Substitutions in a minibinder against a winged helix-turn-helix protein

The target is a winged helix-turn-helix domain-containing protein from Fusobacteriales.

Target sequence, possibly one domain of the protein: MKYSFEKTGAAAGKVWNYLNENGATGIKAMVDNSELKKDEVLLALGWLFREEKIGSEKKGRTIVFFLK

Starting binder sequence: MSEKVERFFENLKKEFFGDDEEIVEKMKKYMEADSEEKKKLEREIKELIKKKKYKDFSFEDLIEIIKESGLSDDDAAEVFAAALVVVILQALS

This is the structural model for those sequences.
């Protein structure tokens, strides 16, 4: 598989660290400021949502994600 | 629930769940559930997967269905949480 549980878990850790360092942010910023592709960021966010480690909030026309 | 989120679940259902409404309904409930209800729903989904033996699908399949459904990237992240439950439980079963 192009995506694996191990790779997606690692991507989730990177996204968690990004949010911890930068606060609430959107997907575009995560993609622009990491080595992760958009699809990896999406999977990582889904992973973190399932673990209940993040929330989201609509801000204007975008959604920002934050650590709980 | 938005039209595009409904389209995502409809596409997923038709391709991987044999038009089974029960598993899709549980996935939709999972999106809105609190922690305790999410644990209950995961157990119910696990039992459905054992009983119904749905077609396997992957992370790549989820990404393709997101694109086909016209979901925004923002909406896709939360929908992935519910669909990821099924991918993980199938891999463990």
């Amino acid at each position: 598989m192009k995506y694996s549980f191990e790779k997606t878990g690692a991507a989730a850790g990177k996204v968690w660290n990004y949010l911890n360092e930068n606060g609430a942010t959107g997907i575009k910023a995560m993609v622009d400021n990491s080595e992760l592709k958009k699809d990896e960021v999406l999977l990582a966010l889904g992973w973190l949502f399932r673990e209940e480690k993040i929330g989201s909030e609509k801000k204007g026309r975008t959604i920002v994600f934050f650590l709980k | 629930m938005s039209e595009k989120v409904e389209r995502f679940f409809e596409n997923l259902k038709k391709e991987f769940f044999g038009d089974d409404e029960e598993i899709v309904e549980k996935m939709k409930k999972y999106m809105e559930a609190d922690s305790e209800e999410k644990k209950k729903l995961e157990r119910e989904i696990k039992e459905l997967i054992k009983k119904k033996k749905y077609k396997d699908f992957s992370f790549e399949d989820l990404i393709e269905i997101i694109k086909e459904s016209g979901l925004s990237d923002d909406d896709a992240a939360e929908v992935f949480a519910a669909a990821l439950v099924v991918v993980i439980l199938q891999a463990l079963s």

All structures and effects on binding here are computational predictions, not measurements.

1. Is binding to the target preserved in the D74E, A77V mutant? It is predicted to be preserved and improved. The starting binder has no reliable docked position, but now its Val77, in helix 5, lies against the target's Leu42, Leu45, Phe49 and Phe65, and its Glu74 reaches target Ile63. Valine plausibly fills this hydrophobic patch better than alanine, though either substitution could contribute. This mutant becomes the reference, the design to beat.

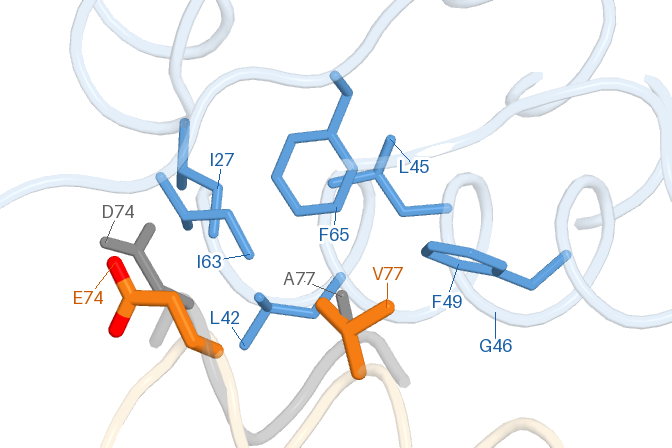
A77V and D74E, with old side chains in gray, new ones in orange and target residues, including Leu42, Leu45, Phe49, Ile63 and Phe65, in blue. The close-ups each come from a single predicted structure, whose polar contacts are dashed; a bond that most other predictions lack is treated as absent in the text.

2. What verdict would you give D73N with I88V? Unfavourable; predicted binding goes down. In the reference's helix 5, Asp73 forms a salt bridge with target Lys38, and Ile88 touches target Phe5 and Arg50. Asparagine removes the charge and valine shortens the reach. Either might explain why the mutant no longer docks convincingly, and neither is kept.

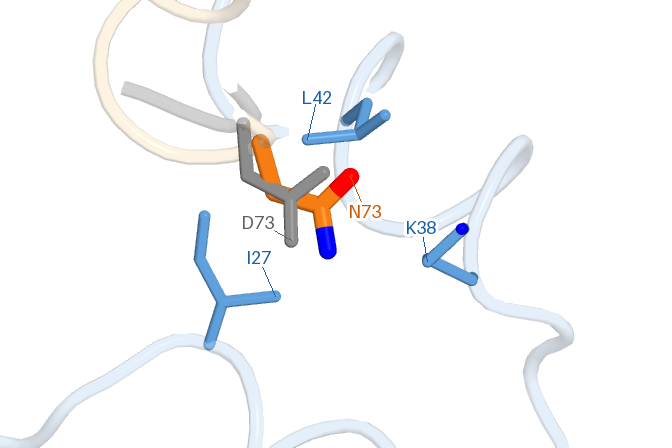
D73N beside target Ile27, Lys38 and Leu42.

3. How do L84D and V85I affect affinity? They have no discernible predicted effect. Binder Leu84 rests on the target's Gly46 and Trp47, whereas aspartate only grazes that area. Binder Ile85 meets target Arg50 as valine does. Elsewhere, some contacts disappear, including the salt bridge from binder Glu42 to that arginine. Leucine thus seems dispensable at 84, but the reference stays unchanged.

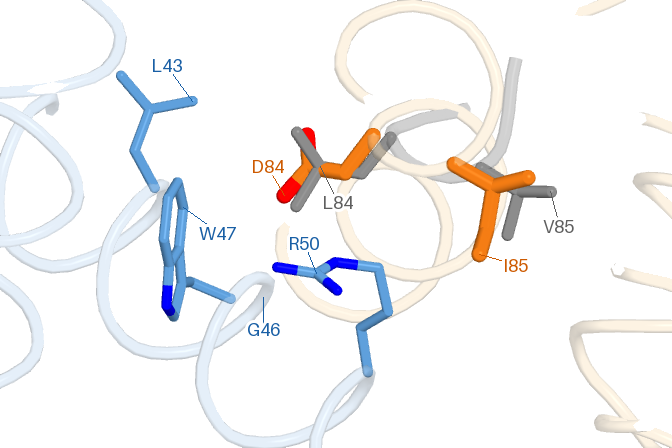
L84D and V85I near target Leu43, Gly46, Trp47 and Arg50.

4. Does the E60L, D73F mutant bind more or less avidly than the reference? Less avidly, by prediction, and its placement becomes uncertain. Binder Glu60, in helix 4, hydrogen-bonds to the backbone of target Lys2 and Tyr3, which a leucine side chain cannot do. Phenylalanine at binder position 73 likewise cannot pair with target Lys38. Losing these polar anchors is a likely cause, and both substitutions are dropped.

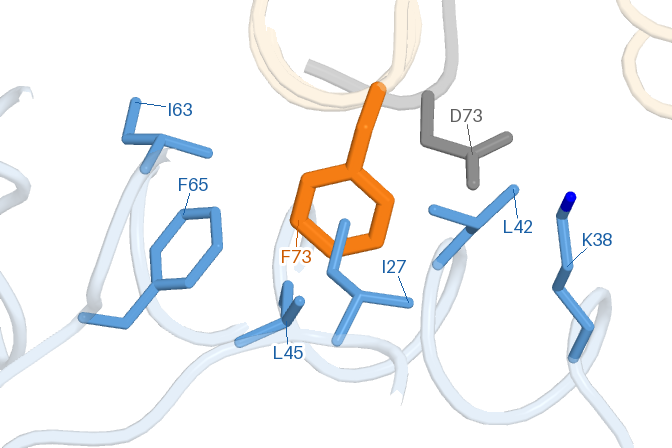
D73F laid onto the reference's pose, near target Ile27, Lys38 and Leu42.

5. Does binding survive E42Y with V77F? No, it is predicted to fall sharply, with no dependable binding pose. Tyrosine removes the salt bridge between binder Glu42, in helix 3, and target Arg50. Phenylalanine puts a large ring where binder Val77 fits among the target's Leu42, Leu45, Phe49 and Phe65. Crowding is plausible, although this pair alone cannot separate the two effects. The reference stands.

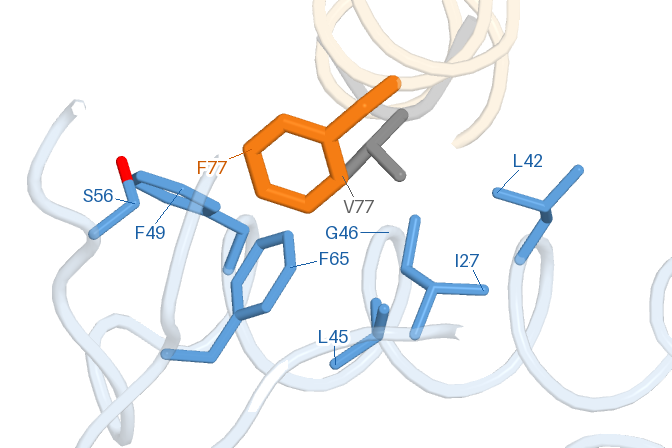
V77F among target Leu42, Leu45, Phe49 and Phe65.

6. What is the verdict on F59R with D73E? Neutral; computed binding is about flat. Binder Arg59, in helix 4, keeps phenylalanine's contacts with target Ser4, Phe5 and Leu43 but loses Tyr3 and Thr8. Binder Glu73 retains the salt bridge to target Lys38 and also reaches Ile27 and Leu42, while binder Phe80 picks up target Phe5 and Thr8. Gains may offset losses, and neither substitution is adopted.

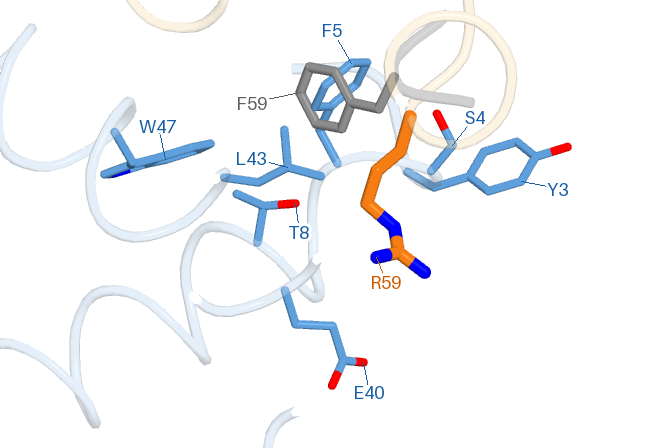
F59R near target Tyr3, Ser4, Phe5, Thr8 and Leu43.

7. What do F59Y, E60M and I88V together do to affinity? Predicted affinity decreases, and the binder finds no settled position. Tyrosine adds a hydroxyl to the binder ring lying against target Phe5 and Leu43, methionine gives up the carboxylate that binds the backbone of target Lys2 and Tyr3, and valine trims the side chain facing target Phe5 and Arg50. The last two echo earlier setbacks, but none is tested alone. All three are discarded.

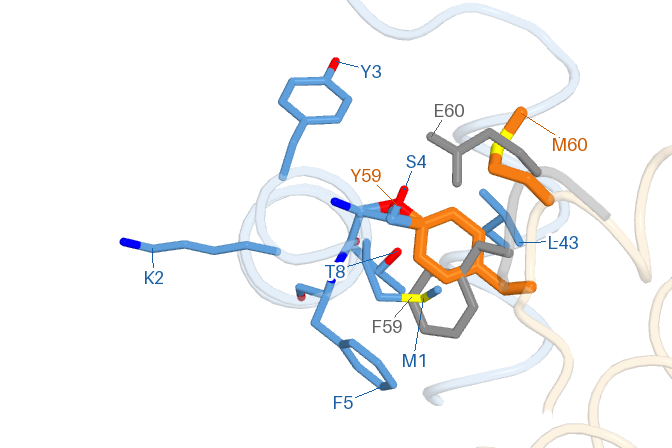
F59Y and E60M beside target Met1 through Phe5, Thr8 and Leu43.

8. Is the E60D, L71V mutant a more or less avid binder than the reference? Far more avid, the prediction says. Binder Asp60 keeps the hydrogen bonds to the backbone of target Lys2 and Tyr3 and now touches Met1. The shorter acid may hold the target's N-terminus more snugly. Binder position 71, in a loop, makes no lasting target contact with either residue, but could act indirectly: nearby Asp73 gains target Leu42 as Val77 loses it, and Glu74 gains target Ile27. Both substitutions enter the reference.

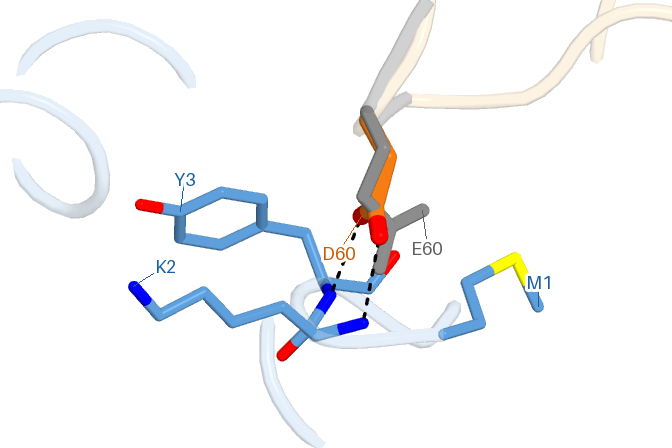
E60D beside target Met1, Lys2 and Tyr3.

9. Is binding maintained with F59W and I63V? No, it is predicted to be greatly reduced. Binder Trp59 retains most of phenylalanine's partners and adds a hydrogen bond to target Thr8. Binder Val63, also in helix 4, touches target Tyr3, Asp39 and Leu43 just as isoleucine does. Binder Val87 loses target Phe5, but the contacts hardly explain so large a drop. Neither substitution is retained.

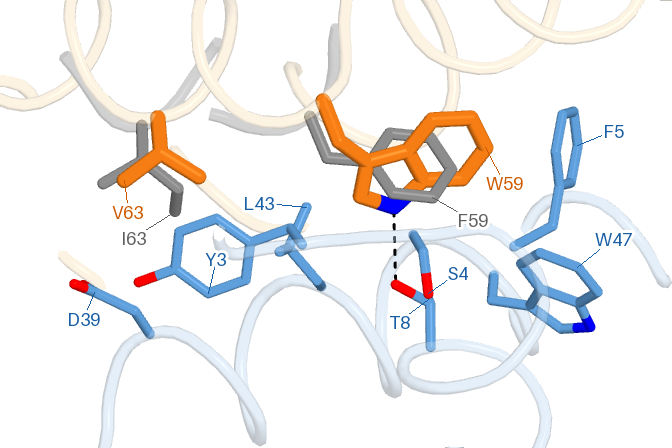
F59W and I63V near target Tyr3, Phe5, Thr8, Asp39, Leu43 and Trp47.

10. How would you judge I63A with L84F? Strongly unfavourable; modelled binding goes far down. Alanine at binder position 63 keeps target Tyr3 but no longer reaches Asp39 or Leu43, probably leaving a gap. Binder Phe84 adds target Leu43 to leucine's contacts with Gly46 and Trp47, yet its bulk may be awkward against that helix. The reference is unchanged.

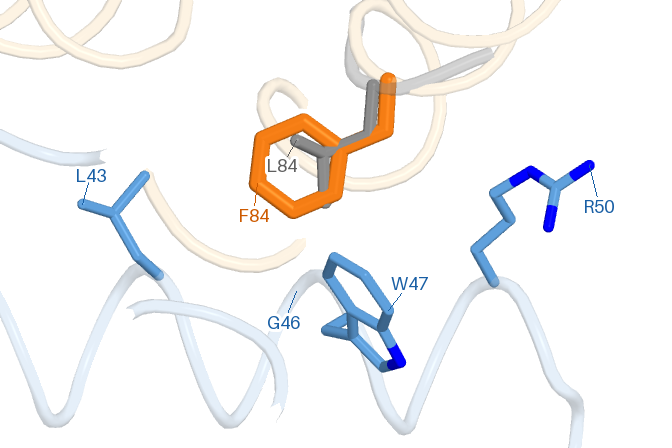
L84F against target Leu43, Gly46, Trp47 and Arg50.

11. What is the effect of I63K and E74F on affinity? A large predicted decrease. Binder Lys63 forms a salt bridge with target Asp39, but binder Lys67 loses its own bridge to that residue, so the pairing merely moves. Lys63 also lets go of target Tyr3, and binder Phe74 keeps target Ile63 while losing Ile27. A branched hydrophobic side chain may suit binder position 63 better than a charge. Both substitutions are set aside.

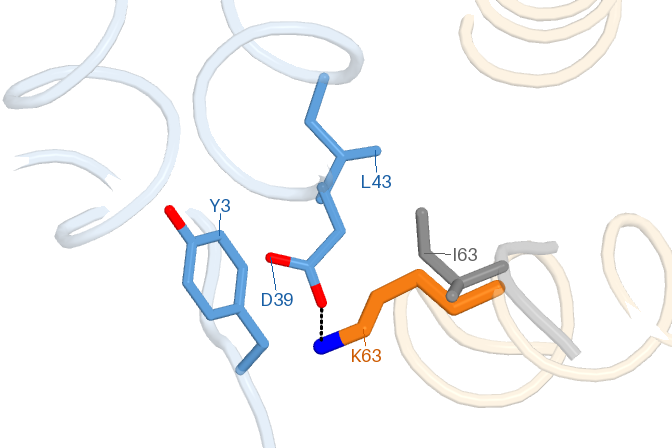
I63K near target Tyr3, Asp39 and Leu43.

12. Does the F80I, L84S mutant bind less or more avidly than the reference? More avidly, as modelled. Binder Ile80 keeps phenylalanine's contacts with target Leu42 and Leu43 and adds Gly46, while binder Ser84 leaves Gly46 and Trp47 and only brushes Arg50. Binder Val77 regains target Leu42. Smaller side chains may let helix 5 settle against the target helix, where glycine allows a close approach. The pair is carried forward.

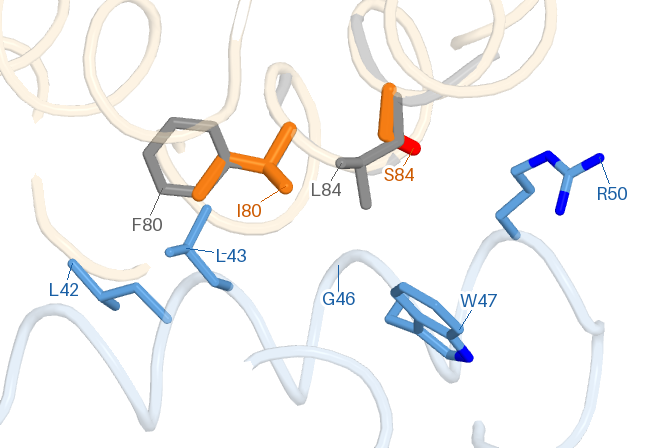
F80I and L84S along target Leu42, Leu43, Gly46, Trp47 and Arg50.

13. Is binding preserved with A81M and V87I? Yes, and it is predicted to improve. Binder Ala81 touches only target Gly46, whereas methionine extends to Phe49 and Arg50. Its flexible, nonpolar chain suits both an aromatic ring and the hydrocarbon stem of arginine. Binder position 87 has no persistent target contact before or after, so methionine is the likelier contributor, though unproven. Both join the reference.

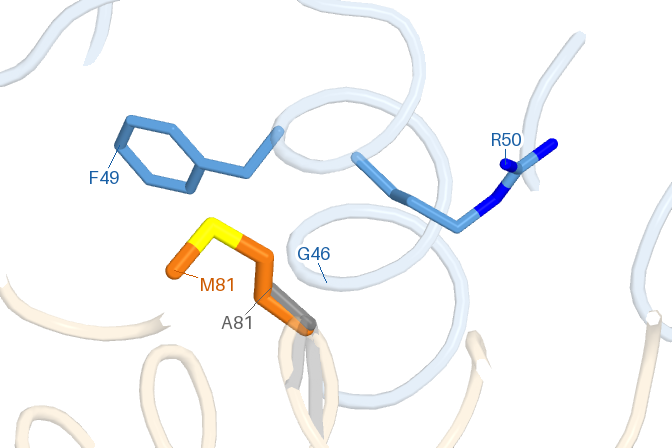
A81M beside target Gly46, Phe49 and Arg50.

14. What verdict do D60I and E74R earn? Very unfavourable; predicted binding drops steeply. Binder Ile60 loses aspartate's hydrogen bonds to the backbone of target Lys2 and Tyr3 and touches only Ser4, while binder Phe59 and Ile63 also lose target Tyr3. Binder Arg74 brings a positive charge close to target Lys58. A released N-terminus and charge repulsion could both contribute, and neither substitution is kept.

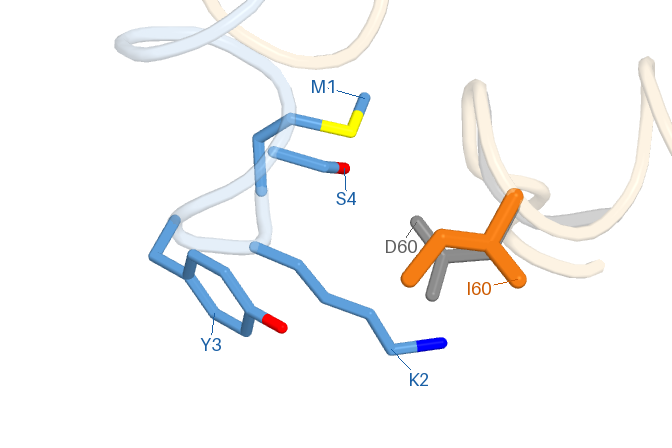
D60I near target Met1, Lys2, Tyr3 and Ser4.

15. How does affinity respond to E42Y with S58I? There is no discernible change in the prediction. Binder Tyr42 gives up the salt bridge to target Arg50, and binder Ser84 now hydrogen-bonds to that arginine. In a binder loop, Ile58 rests on target Met1, which serine only skims. That E42Y is tolerated here suggests V77F was the main problem in mutant 5, although the background differs. The reference stays.

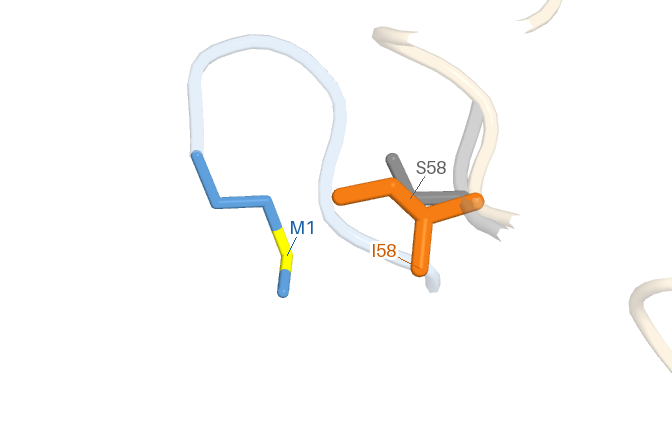
S58I beside target Met1.

16. Does the E42V, S58T, I88E mutant bind less or more avidly than the reference? It is expected to bind more avidly. Binder Val42 abandons target Arg50, but binder Glu88 takes over the salt bridge while keeping isoleucine's contacts with target Phe5 and Arg50. Binder Thr58 lies against target Met1, and binder Ser84 and Ile87 engage target Arg50 and Phe5, respectively. The previous mutant shows similar changes without the new bridge, which points to Glu88 without isolating it. All three pass into the reference.

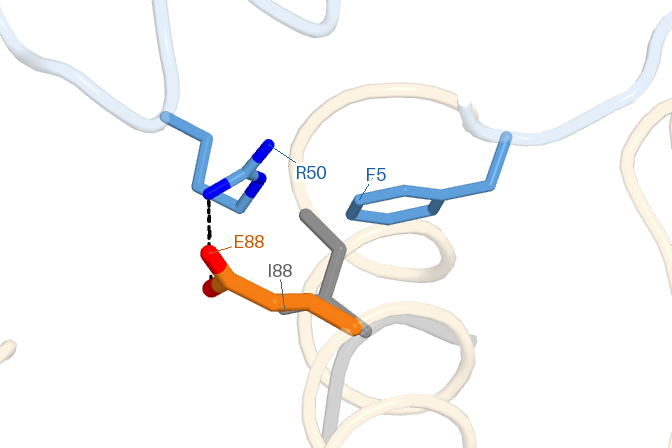
I88E beside target Phe5 and Arg50.

17. Does binding hold up with I80R and M81D? No, it is predicted to weaken greatly, and no trustworthy pose remains. In the reference, Ile80 and Met81 together cover the target's Leu42, Leu43, Gly46, Phe49 and Arg50. Burying charges on this largely nonpolar surface probably costs too much, as they must shed their water. Both substitutions are rejected.

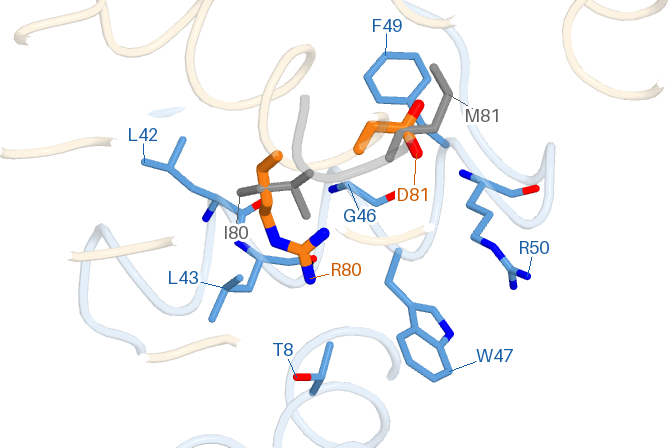
I80R and M81D facing target Leu42, Leu43, Gly46, Phe49 and Arg50.

18. What verdict would you give K38N with V85D? Unfavourable; computed binding goes down. Binder Lys38, in helix 3, makes only slight contact with target Glu52, and asparagine makes none that lasts. Binder Asp85 touches target Arg50 as valine does but forms no salt bridge, and binder Glu88 loses its packing against that arginine. A second acid may disturb the arrangement there. Neither substitution is carried forward.

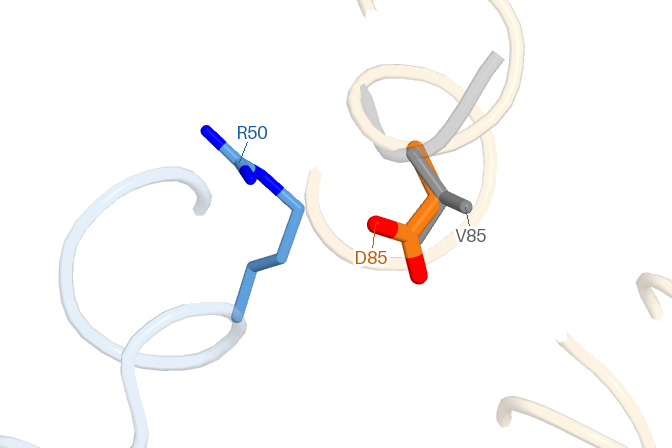
V85D beside target Arg50.

The best design overall is mutant 16, which has a confidently modelled interface and is predicted to bind far better than the start. It carries E42V, S58T, E60D, L71V, D74E, A77V, F80I, A81M, L84S, V87I and I88E.

Final binder sequence: MSEKVERFFENLKKEFFGDDEEIVEKMKKYMEADSEEKKKLVREIKELIKKKKYKDFTFDDLIEIIKESGVSDEDAVEVIMAASVVIELQALS

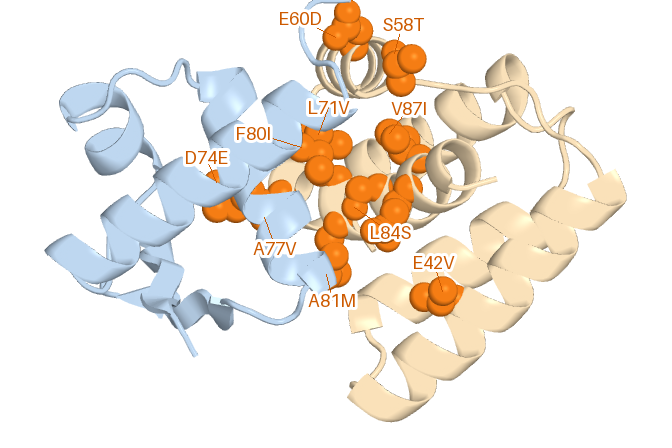
The final complex, with the target in pale blue, the binder in pale orange and side chains that differ from the start as orange spheres.

What does this target want from a binder? The predictions favour a hydrophobic centre of moderate bulk, supplied by helices 4 and 5. Binder Val77, Ile80 and Met81 cover the target surface formed by Leu42, Leu43, Leu45, Gly46, Phe49 and Phe65. Binder Phe59 lies among target Tyr3, Phe5, Thr8, Leu43 and Trp47, with binder Ile63 alongside. A small polar residue suits binder position 84.

Around that centre, the predictions favour well-placed acids: binder Asp60 for the backbone of target Lys2 and Tyr3, aspartate or glutamate at 73 for target Lys38, and Glu88 for target Arg50. Binder Lys67 pairs with target Asp39. Since the substitutions came in groups, these preferences are inferences. The predictions argue against hydrophobic residues at binder position 60, uncharged ones at 73, replacing isoleucine at 63, large rings at 77 or 84, charges at 80 and 81, and a positive charge at 74, near target Lys58.